# A nanobody against an eIF4G1-like protein

The target is a eukaryotic translation initiation factor 4 gamma 1-like protein from Bilateria, possibly just one domain of it.

Target sequence: MCLCVQANLDEQQMSSNMLVRALMTCICQSAIIYETPNKVDAAKISKRAKVLQKYLSDDKKELQALYALQALMVELEQPANLLRMFFDSLYDEDVIKEEAFYKWESSKDPAEQQGKGVALKSVTAFFTWLREAEDEDESDNS

Starting nanobody (VHH), 114 residues: QVQLVETGGGLVQPGGSLRLSCTASGFTVISYYMTWYRQAPGKQRELVAVIYAGISITNYTDSVRGRFTISRDNTKNMVYLQMNSLKPEDTAVYYCNVLGSNSWGQGTQVTVSS

The predicted pose of the binder on its target:
Amino acid sequence: MCLCVQANLDEQQMSSNMLVRALMTCICQSAIIYETPNKVDAAKISKRAKVLQKYLSDDKKELQALYALQALMVELEQPANLLRMFFDSLYDEDVIKEEAFYKWESSKDPAEQQGKGVALKSVTAFFTWLREAEDEDESDNS
Amino acid sequence: QVQLVETGGGLVQPGGSLRLSCTASGFTVISYYMTWYRQAPGKQRELVAVIYAGISITNYTDSVRGRFTISRDNTKNMVYLQMNSLKPEDTAVYYCNVLGSNSWGQGTQVTVSS
């Protein structure tokens, strides 16, 4: 299993995209409950939220973290609902903010297109909800 | 006891190649994100490469991408760094470690000079 216990890194290393991607993937990978269907242990995300917030210092780093999750989904062969569960947890813990989610949604970076189409389909409901929460006009979708 | 021992450094001409080895004991390398760092004289230690726990994802800092390759051998419990097209700016002490650990071995010196 992945065990990213603690990140005791120099401040210079905190600006590294490679480090941000590895930390996000490590923490998220450790939170996967391998069942059918796979699930996310939200408590493991919550326990590491402050570490993630520290290293995701701006929307560019948050975007890098979302690309890392996209790549993890490709590696895991696109488990049903898993990416949406991560998005839910990361938004709820204020680790990834709405601006970065929208930037990832619209991004056309040629280096980050692998698995993007499937990933986008898997999180359609998350973005529908996010737009409604942003407006705070629609709350009756029971 | 947990221990990481780096070997394989040496003196090499620009354009040359070296393969560094990291022997792990006290834990299994497949279970952790394994890294290579380097530290040049008077500079801070920098992350060079990472190989992810249990999956085939690797990543590299931009200055070595396409030239260096991190890999592991789970049966020997070892991690490697294949360094090709070496440049004088790759001169450093190279360390392997578990991602997030602040416990460092002796490292192995790589010197790229004509």

Numbering is sequential along each chain. The site comprises a helical face running from target M18 to Q29, a neighbouring helix bearing E75, and the N-terminal loop. Nothing here is measured: a model predicts every structure and every effect on binding.

Each mutant is built on, and compared with, the best design so far, called the template. Substitutions always refer to the binder.

## Mutant 1

Y32S, S56D and G100K: probably a far worse binder. In the template, Y32 of CDR1 rests on target L3, S56 of CDR2 grazes target E75, and G100 of CDR3 skims the target loop. The mutant has no reliable pose. Losing a ring, placing an acid near glutamate and crowding the loop could each contribute.

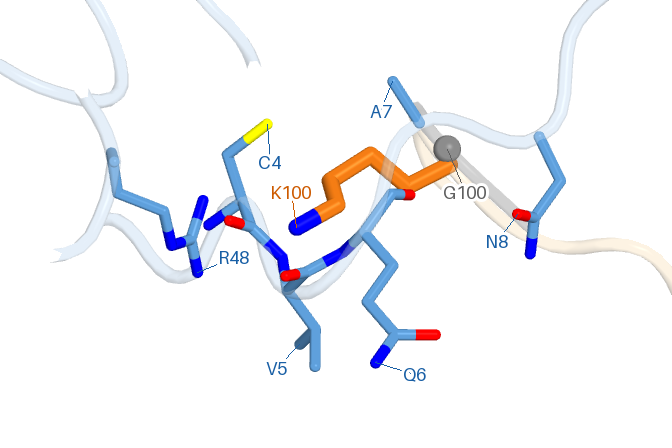
G100K on the template's pose near target C4 to N8, with the old side chain gray, the new one orange and target residues blue. Only one of the repeated predictions is pictured each time, with dashes for its possible hydrogen bonds; a bond that most other predictions lack is treated as absent in the text.

## Mutant 2

Predicted affinity after I30N, Y52P and I55V: greatly reduced. I30 has no lasting contact to lose, but Y52 covers target A22 and T25, and I55 meets target E75. The model cannot place the mutant with confidence. Proline may distort CDR2 as well as removing the ring.

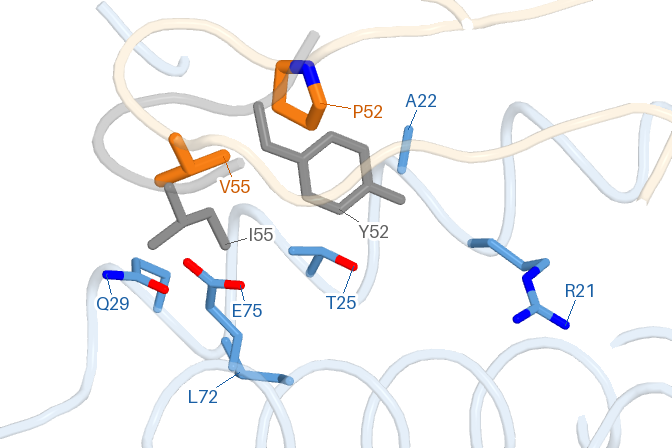
I55V and Y52P near target A22, T25 and E75.

## Mutant 3

The binder with Y33T, I57W and N102S should bind more avidly than the template. Threonine 33 keeps only target C26, giving up tyrosine's hydrogen bonds and wider packing. Position 57, previously on target E75 alone, now also covers T25, A71 and L72. Binder L99 gains target C26, while position 102 stays peripheral.

Tryptophan's broad ring bridging both helices plausibly outweighs the losses, although no substitution is isolated. This becomes the template.

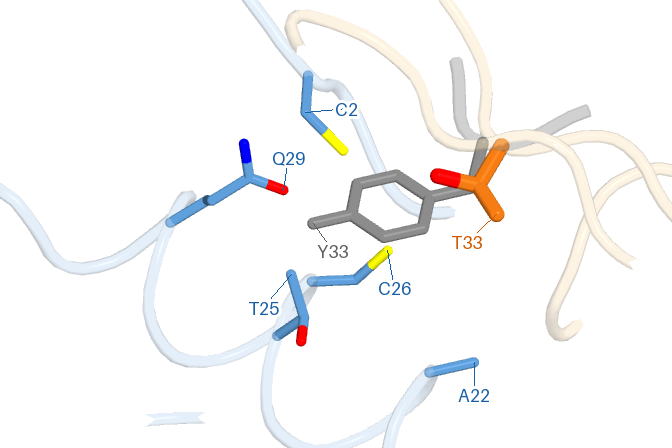
Y33T near target C2, A22, T25, C26 and Q29.

## Mutant 4

Mutant I55V, S56T, W57I is predicted to have sharply diminished binding. It shortens a side chain on target E75, alters the non-contacting position 56 and removes the bridging tryptophan. No dependable pose emerges, perhaps because two CDR2 contacts shrink together.

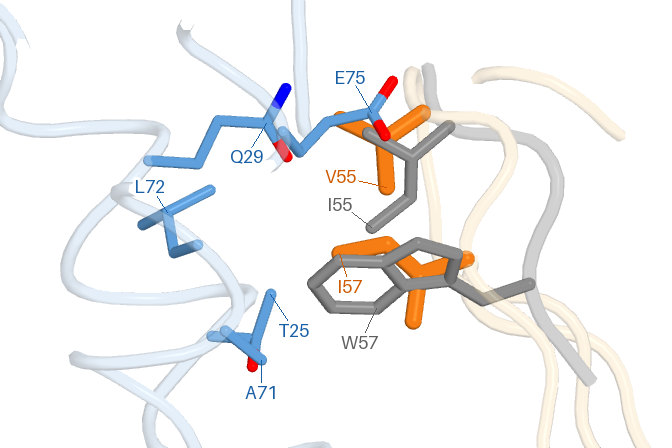
W57I and I55V near target T25, A71, L72 and E75.

## Mutant 5

With Y52A, S56T and W57I introduced, predicted affinity holds about steady. Alanine 52 loses tyrosine's packing on target A22 and T25. Isoleucine 57 loses target T25 but retains A71, L72 and E75, and T56 gains hydrogen bonds to target E75.

Those bonds may compensate, so neither ring appears indispensable. The template stays.

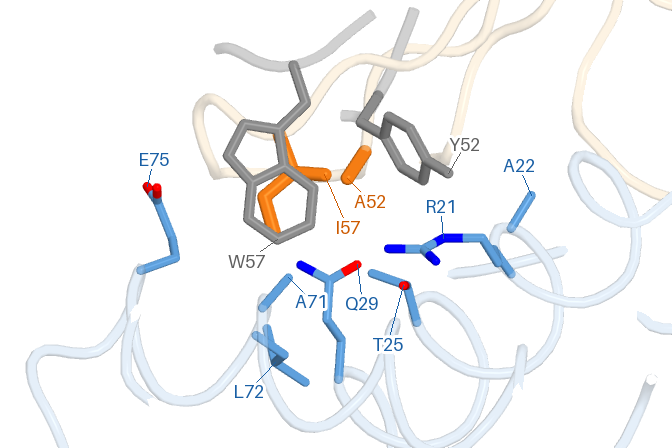
W57I and Y52A near target A22, T25, L72 and E75.

## Mutant 6

V50A, I55L and G100S: probably a much weaker binder. V50 lies against target M18, I55 against target E75, and G100 beside the target loop. The mutant's pose is uncertain. Alanine may leave the methionine poorly covered, and even serine restricts a backbone that glycine leaves flexible.

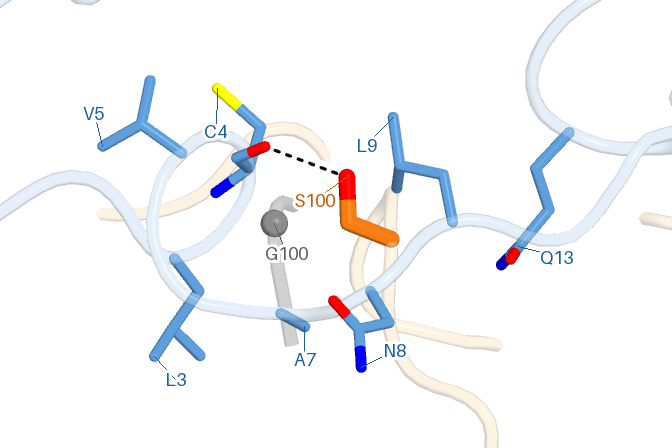
G100S near target V5, N8 and L9.

## Mutant 7

Expected affinity after T33I and W57I: greatly reduced. The template's T33 touches target C26 and its W57 spans both helices, whereas the mutant finds no convincing pose. Mutant 5 tolerates I57, so the cause may be T33I, or the absence here of that mutant's other substitutions.

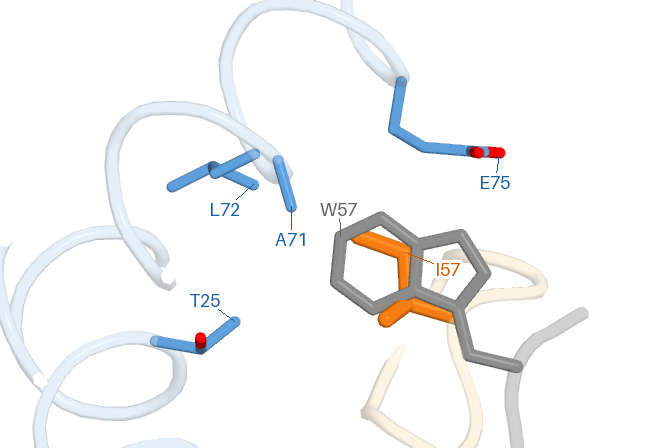
W57I near target T25, A71, L72 and E75.

## Mutant 8

The binder with G54R, I55V and S56T should bind more tightly than the template. R54 goes from no steady contact to brushing target M1, V55 stops packing on target E75 and grazes Q29, and T56 has no lasting partner.

These local contacts explain little, but others shift. Binder W57 exchanges target A71 for L76. In the framework, Q44 gains target Q13 and R45 forms a salt bridge with target D10, suggesting a better overall seating. All three substitutions carry forward.

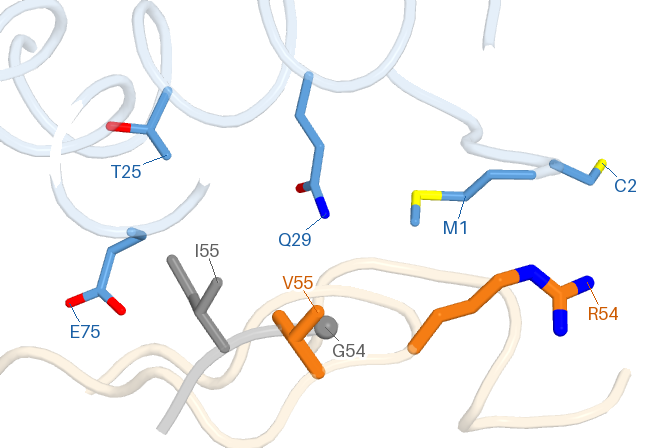
I55V and G54R near target M1, Q29 and E75.

## Mutant 9

Mutant S31R, L99F, S102N is predicted to have diminished binding. Position 31, formerly grazing target C2, gains a backbone hydrogen bond to target M1. Phenylalanine 99 keeps leucine's contacts with target A22, L23 and C26 and adds C2 and L19. N102 only brushes target N8.

The contacts do not explain the decline, though a rigid ring may fit less comfortably than leucine.

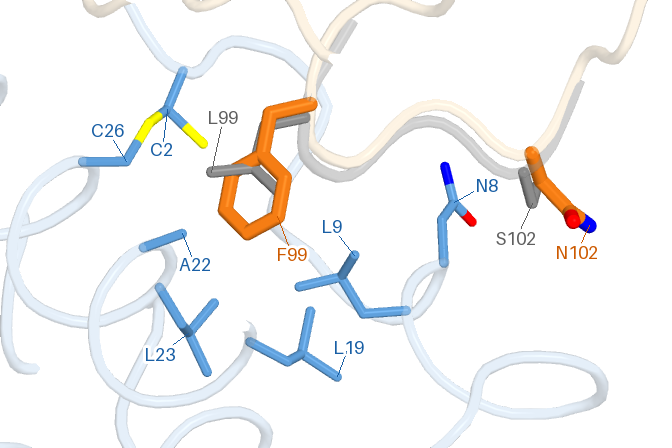
L99F and S102N near target N8, L19, A22, L23 and C26.

## Mutant 10

With A53G, L99M and G100K introduced, predicted affinity falls steeply. A53 bonds through its backbone to target Q29, L99 fills the hydrophobic patch around target L23, and G100 borders the loop. No pose is trustworthy. Glycine and methionine may loosen their contacts, and G100K recurs from mutant 1.

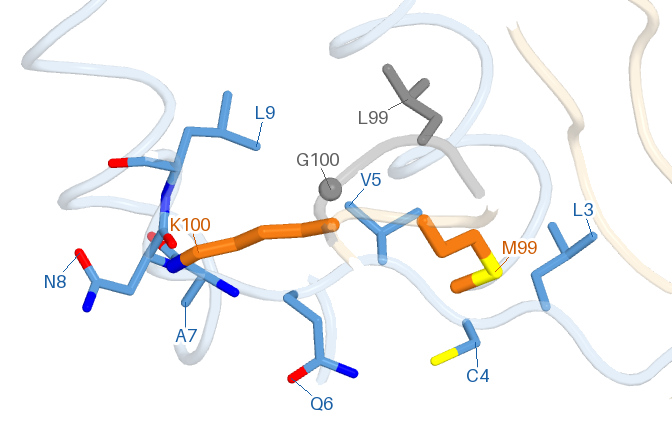
L99M and G100K on the template's pose near target L3 to L9.

## Mutant 11

Y32H and L99A: probably a far poorer binder. Y32 covers target L3, and L99 covers target A22, L23 and C26. Both replacements offer less nonpolar surface, which may be why the mutant has no well-defined pose.

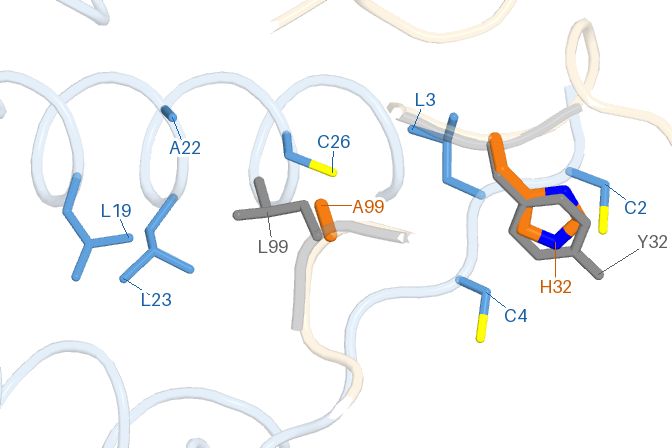
L99A and Y32H on the template's pose near target L3, A22, L23 and C26.

## Mutant 12

Modelled affinity after Y52F, A53V and G100K: greatly reduced. The mutant cannot be placed reliably. Phenylalanine could in principle keep Y52's packing on target A22 and T25, and valine retains the backbone through which A53 bonds to target Q29. Suspicion therefore falls on G100K beside the loop, though it is never tested alone.

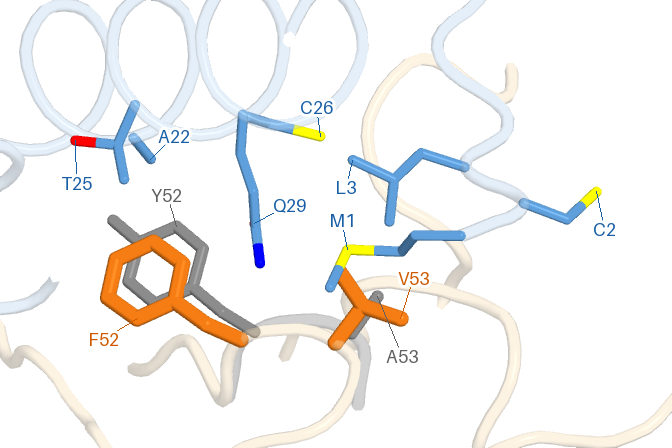
Y52F and A53V on the template's pose near target A22, T25 and Q29.

## Mutant 13

The binder with W57N, S101Q and S102Y should bind far less avidly than the template. Asparagine 57 keeps tryptophan's hydrogen bond and packing with target E75 but loses L72 and L76. Binder T33 also loses target C26. Q101 remains marginal, and Y102 goes from grazing target N8 to packing on it.

A hydrogen bond at 57 seems a poor replacement for covering the leucines.

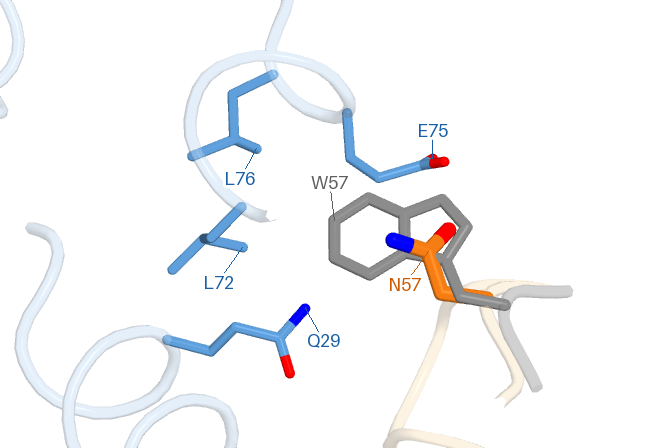
W57N near target L72, E75 and L76.

## Mutant 14

Mutant Y32Q, G100R is predicted to have strongly diminished binding. Glutamine 32 leaves target L3 for M1 and C2, bonding to the M1 backbone. Where glycine only skimmed the loop, arginine 100 presses on target C4, V5 and L23 and bonds to the V5 backbone.

It also approaches the positively charged target R48. Repulsion and the uncovered L3 may outweigh the new contacts.

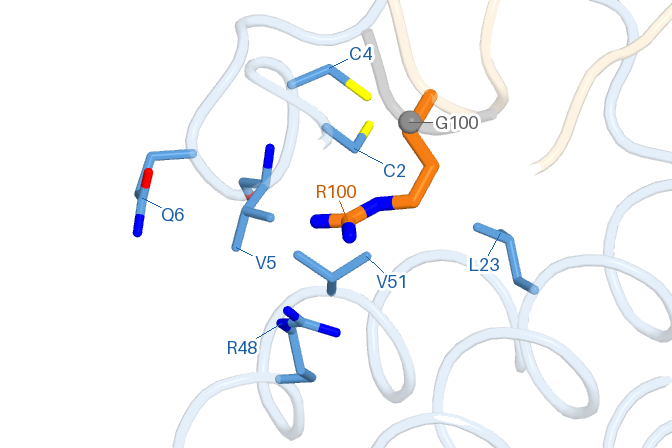
G100R near target C4, V5, L23 and R48.

## Mutant 15

With A53Y and S102R introduced, predicted affinity rises. Tyrosine 53 preserves the backbone hydrogen bond to target Q29 and adds packing on target M1 and Q29. Position 102 goes from brushing target N8 and D10 to lying against L9, presumably through arginine's aliphatic stem.

Both appear to extend the interface at its edges, and both enter the template.

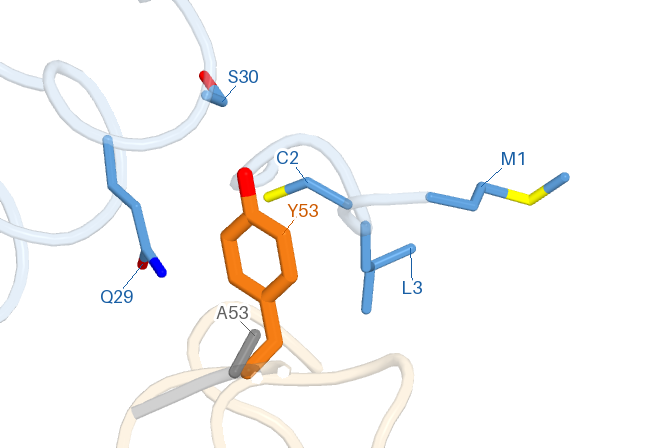
A53Y near target M1 and Q29.

## Mutant 16

Y52L, R54D and G100D: probably a much worse binder. Y52 now covers target A22, T25 and C26, R54 has no steady partner, and G100 grazes target V5 and L9. The mutant's pose is unresolved. Reduced packing, added negative charge or a stiffer CDR3 could be responsible.

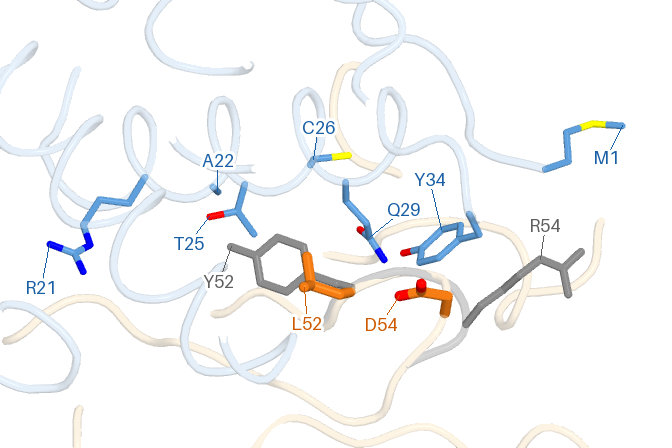
Y52L and R54D on the template's pose near target M1, A22, T25 and C26.

## Mutant 17

Predicted affinity after V55I and N59R: greatly reduced. Isoleucine 55 regains target E75, but arginine 59 hardly reaches target M18, on which asparagine packs. Binder R54 gains target Y34, and binder W57 trades target Q29 for T25 and A71. Binder Y52 loses target C26, and binder Y53 loses target M1.

CDR2 seems to shift. Since earlier templates accommodate I55, N59R is the likelier cause.

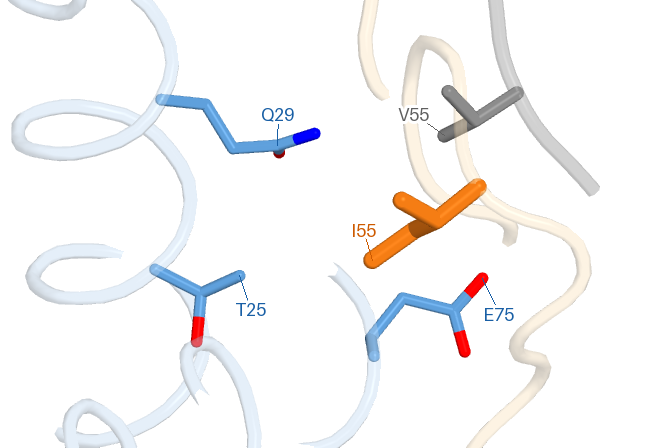
V55I near target T25, Q29 and E75.

## Mutant 18

The binder with V50A, Y52W and G100D should bind far more weakly than the template. It shrinks the contact with target M18, enlarges the ring over target A22, T25 and C26, and places an acid beside the loop. No credible pose results. V50A and G100D each appear in earlier weak mutants, so tryptophan cannot be singled out.

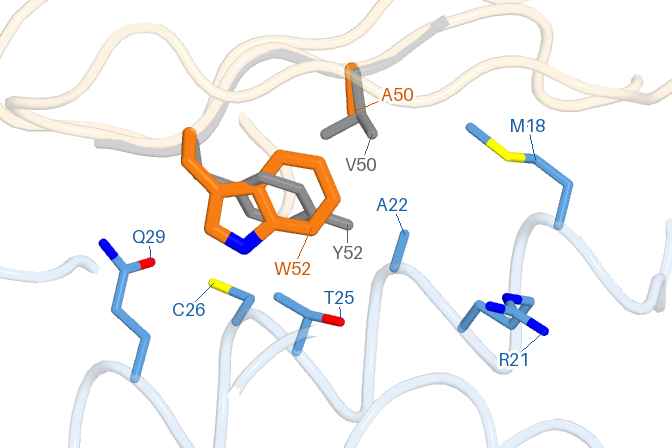
Y52W and V50A on the template's pose near target M18, A22, T25 and C26.

## What the predictions favor

Mutant 15 is the best design overall, with a confidently modelled interface and predicted binding far better than the start. It carries Y33T, A53Y, G54R, I55V, S56T, I57W and N102R.

Final sequence: QVQLVETGGGLVQPGGSLRLSCTASGFTVISYTMTWYRQAPGKQRELVAVIYYRVTWTNYTDSVRGRFTISRDNTKNMVYLQMNSLKPEDTAVYYCNVLGSRSWGQGTQVTVSS

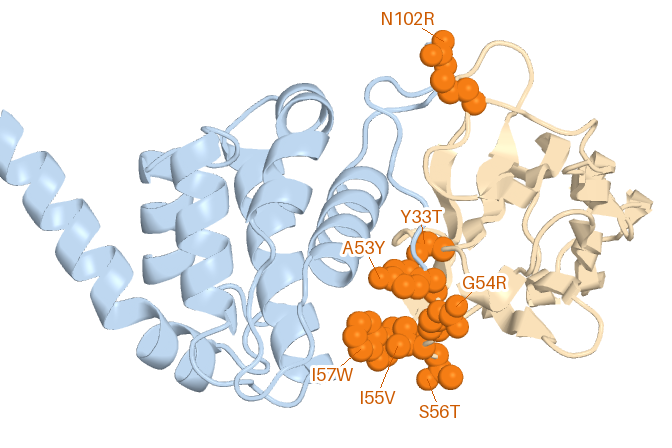
The final complex, with the target pale blue, the binder pale orange and side chains that differ from the start as orange spheres.

The predictions favor nonpolar coverage of the target's helices. Binder L99 sits on target A22, L23 and C26, supported by a small T33 and the Y52 ring. A large aromatic at 57 covers target L72, E75 and L76, although isoleucine can serve in some combinations. Binder L47, V50, N59 and T61 surround target M18.

At the edges, the model favors tyrosines at 32 and 53 against target L3 and Q29, and a long side chain at 102 against target L9. The framework holds the target loop through polar contacts, including the salt bridge from binder R45 to target D10.

The predictions argue against replacing binder G100, Y32 or L99, shrinking V50, or introducing N57 or R59. Every such mutant scores worse, but each carries other substitutions too, so these cautions remain inferences.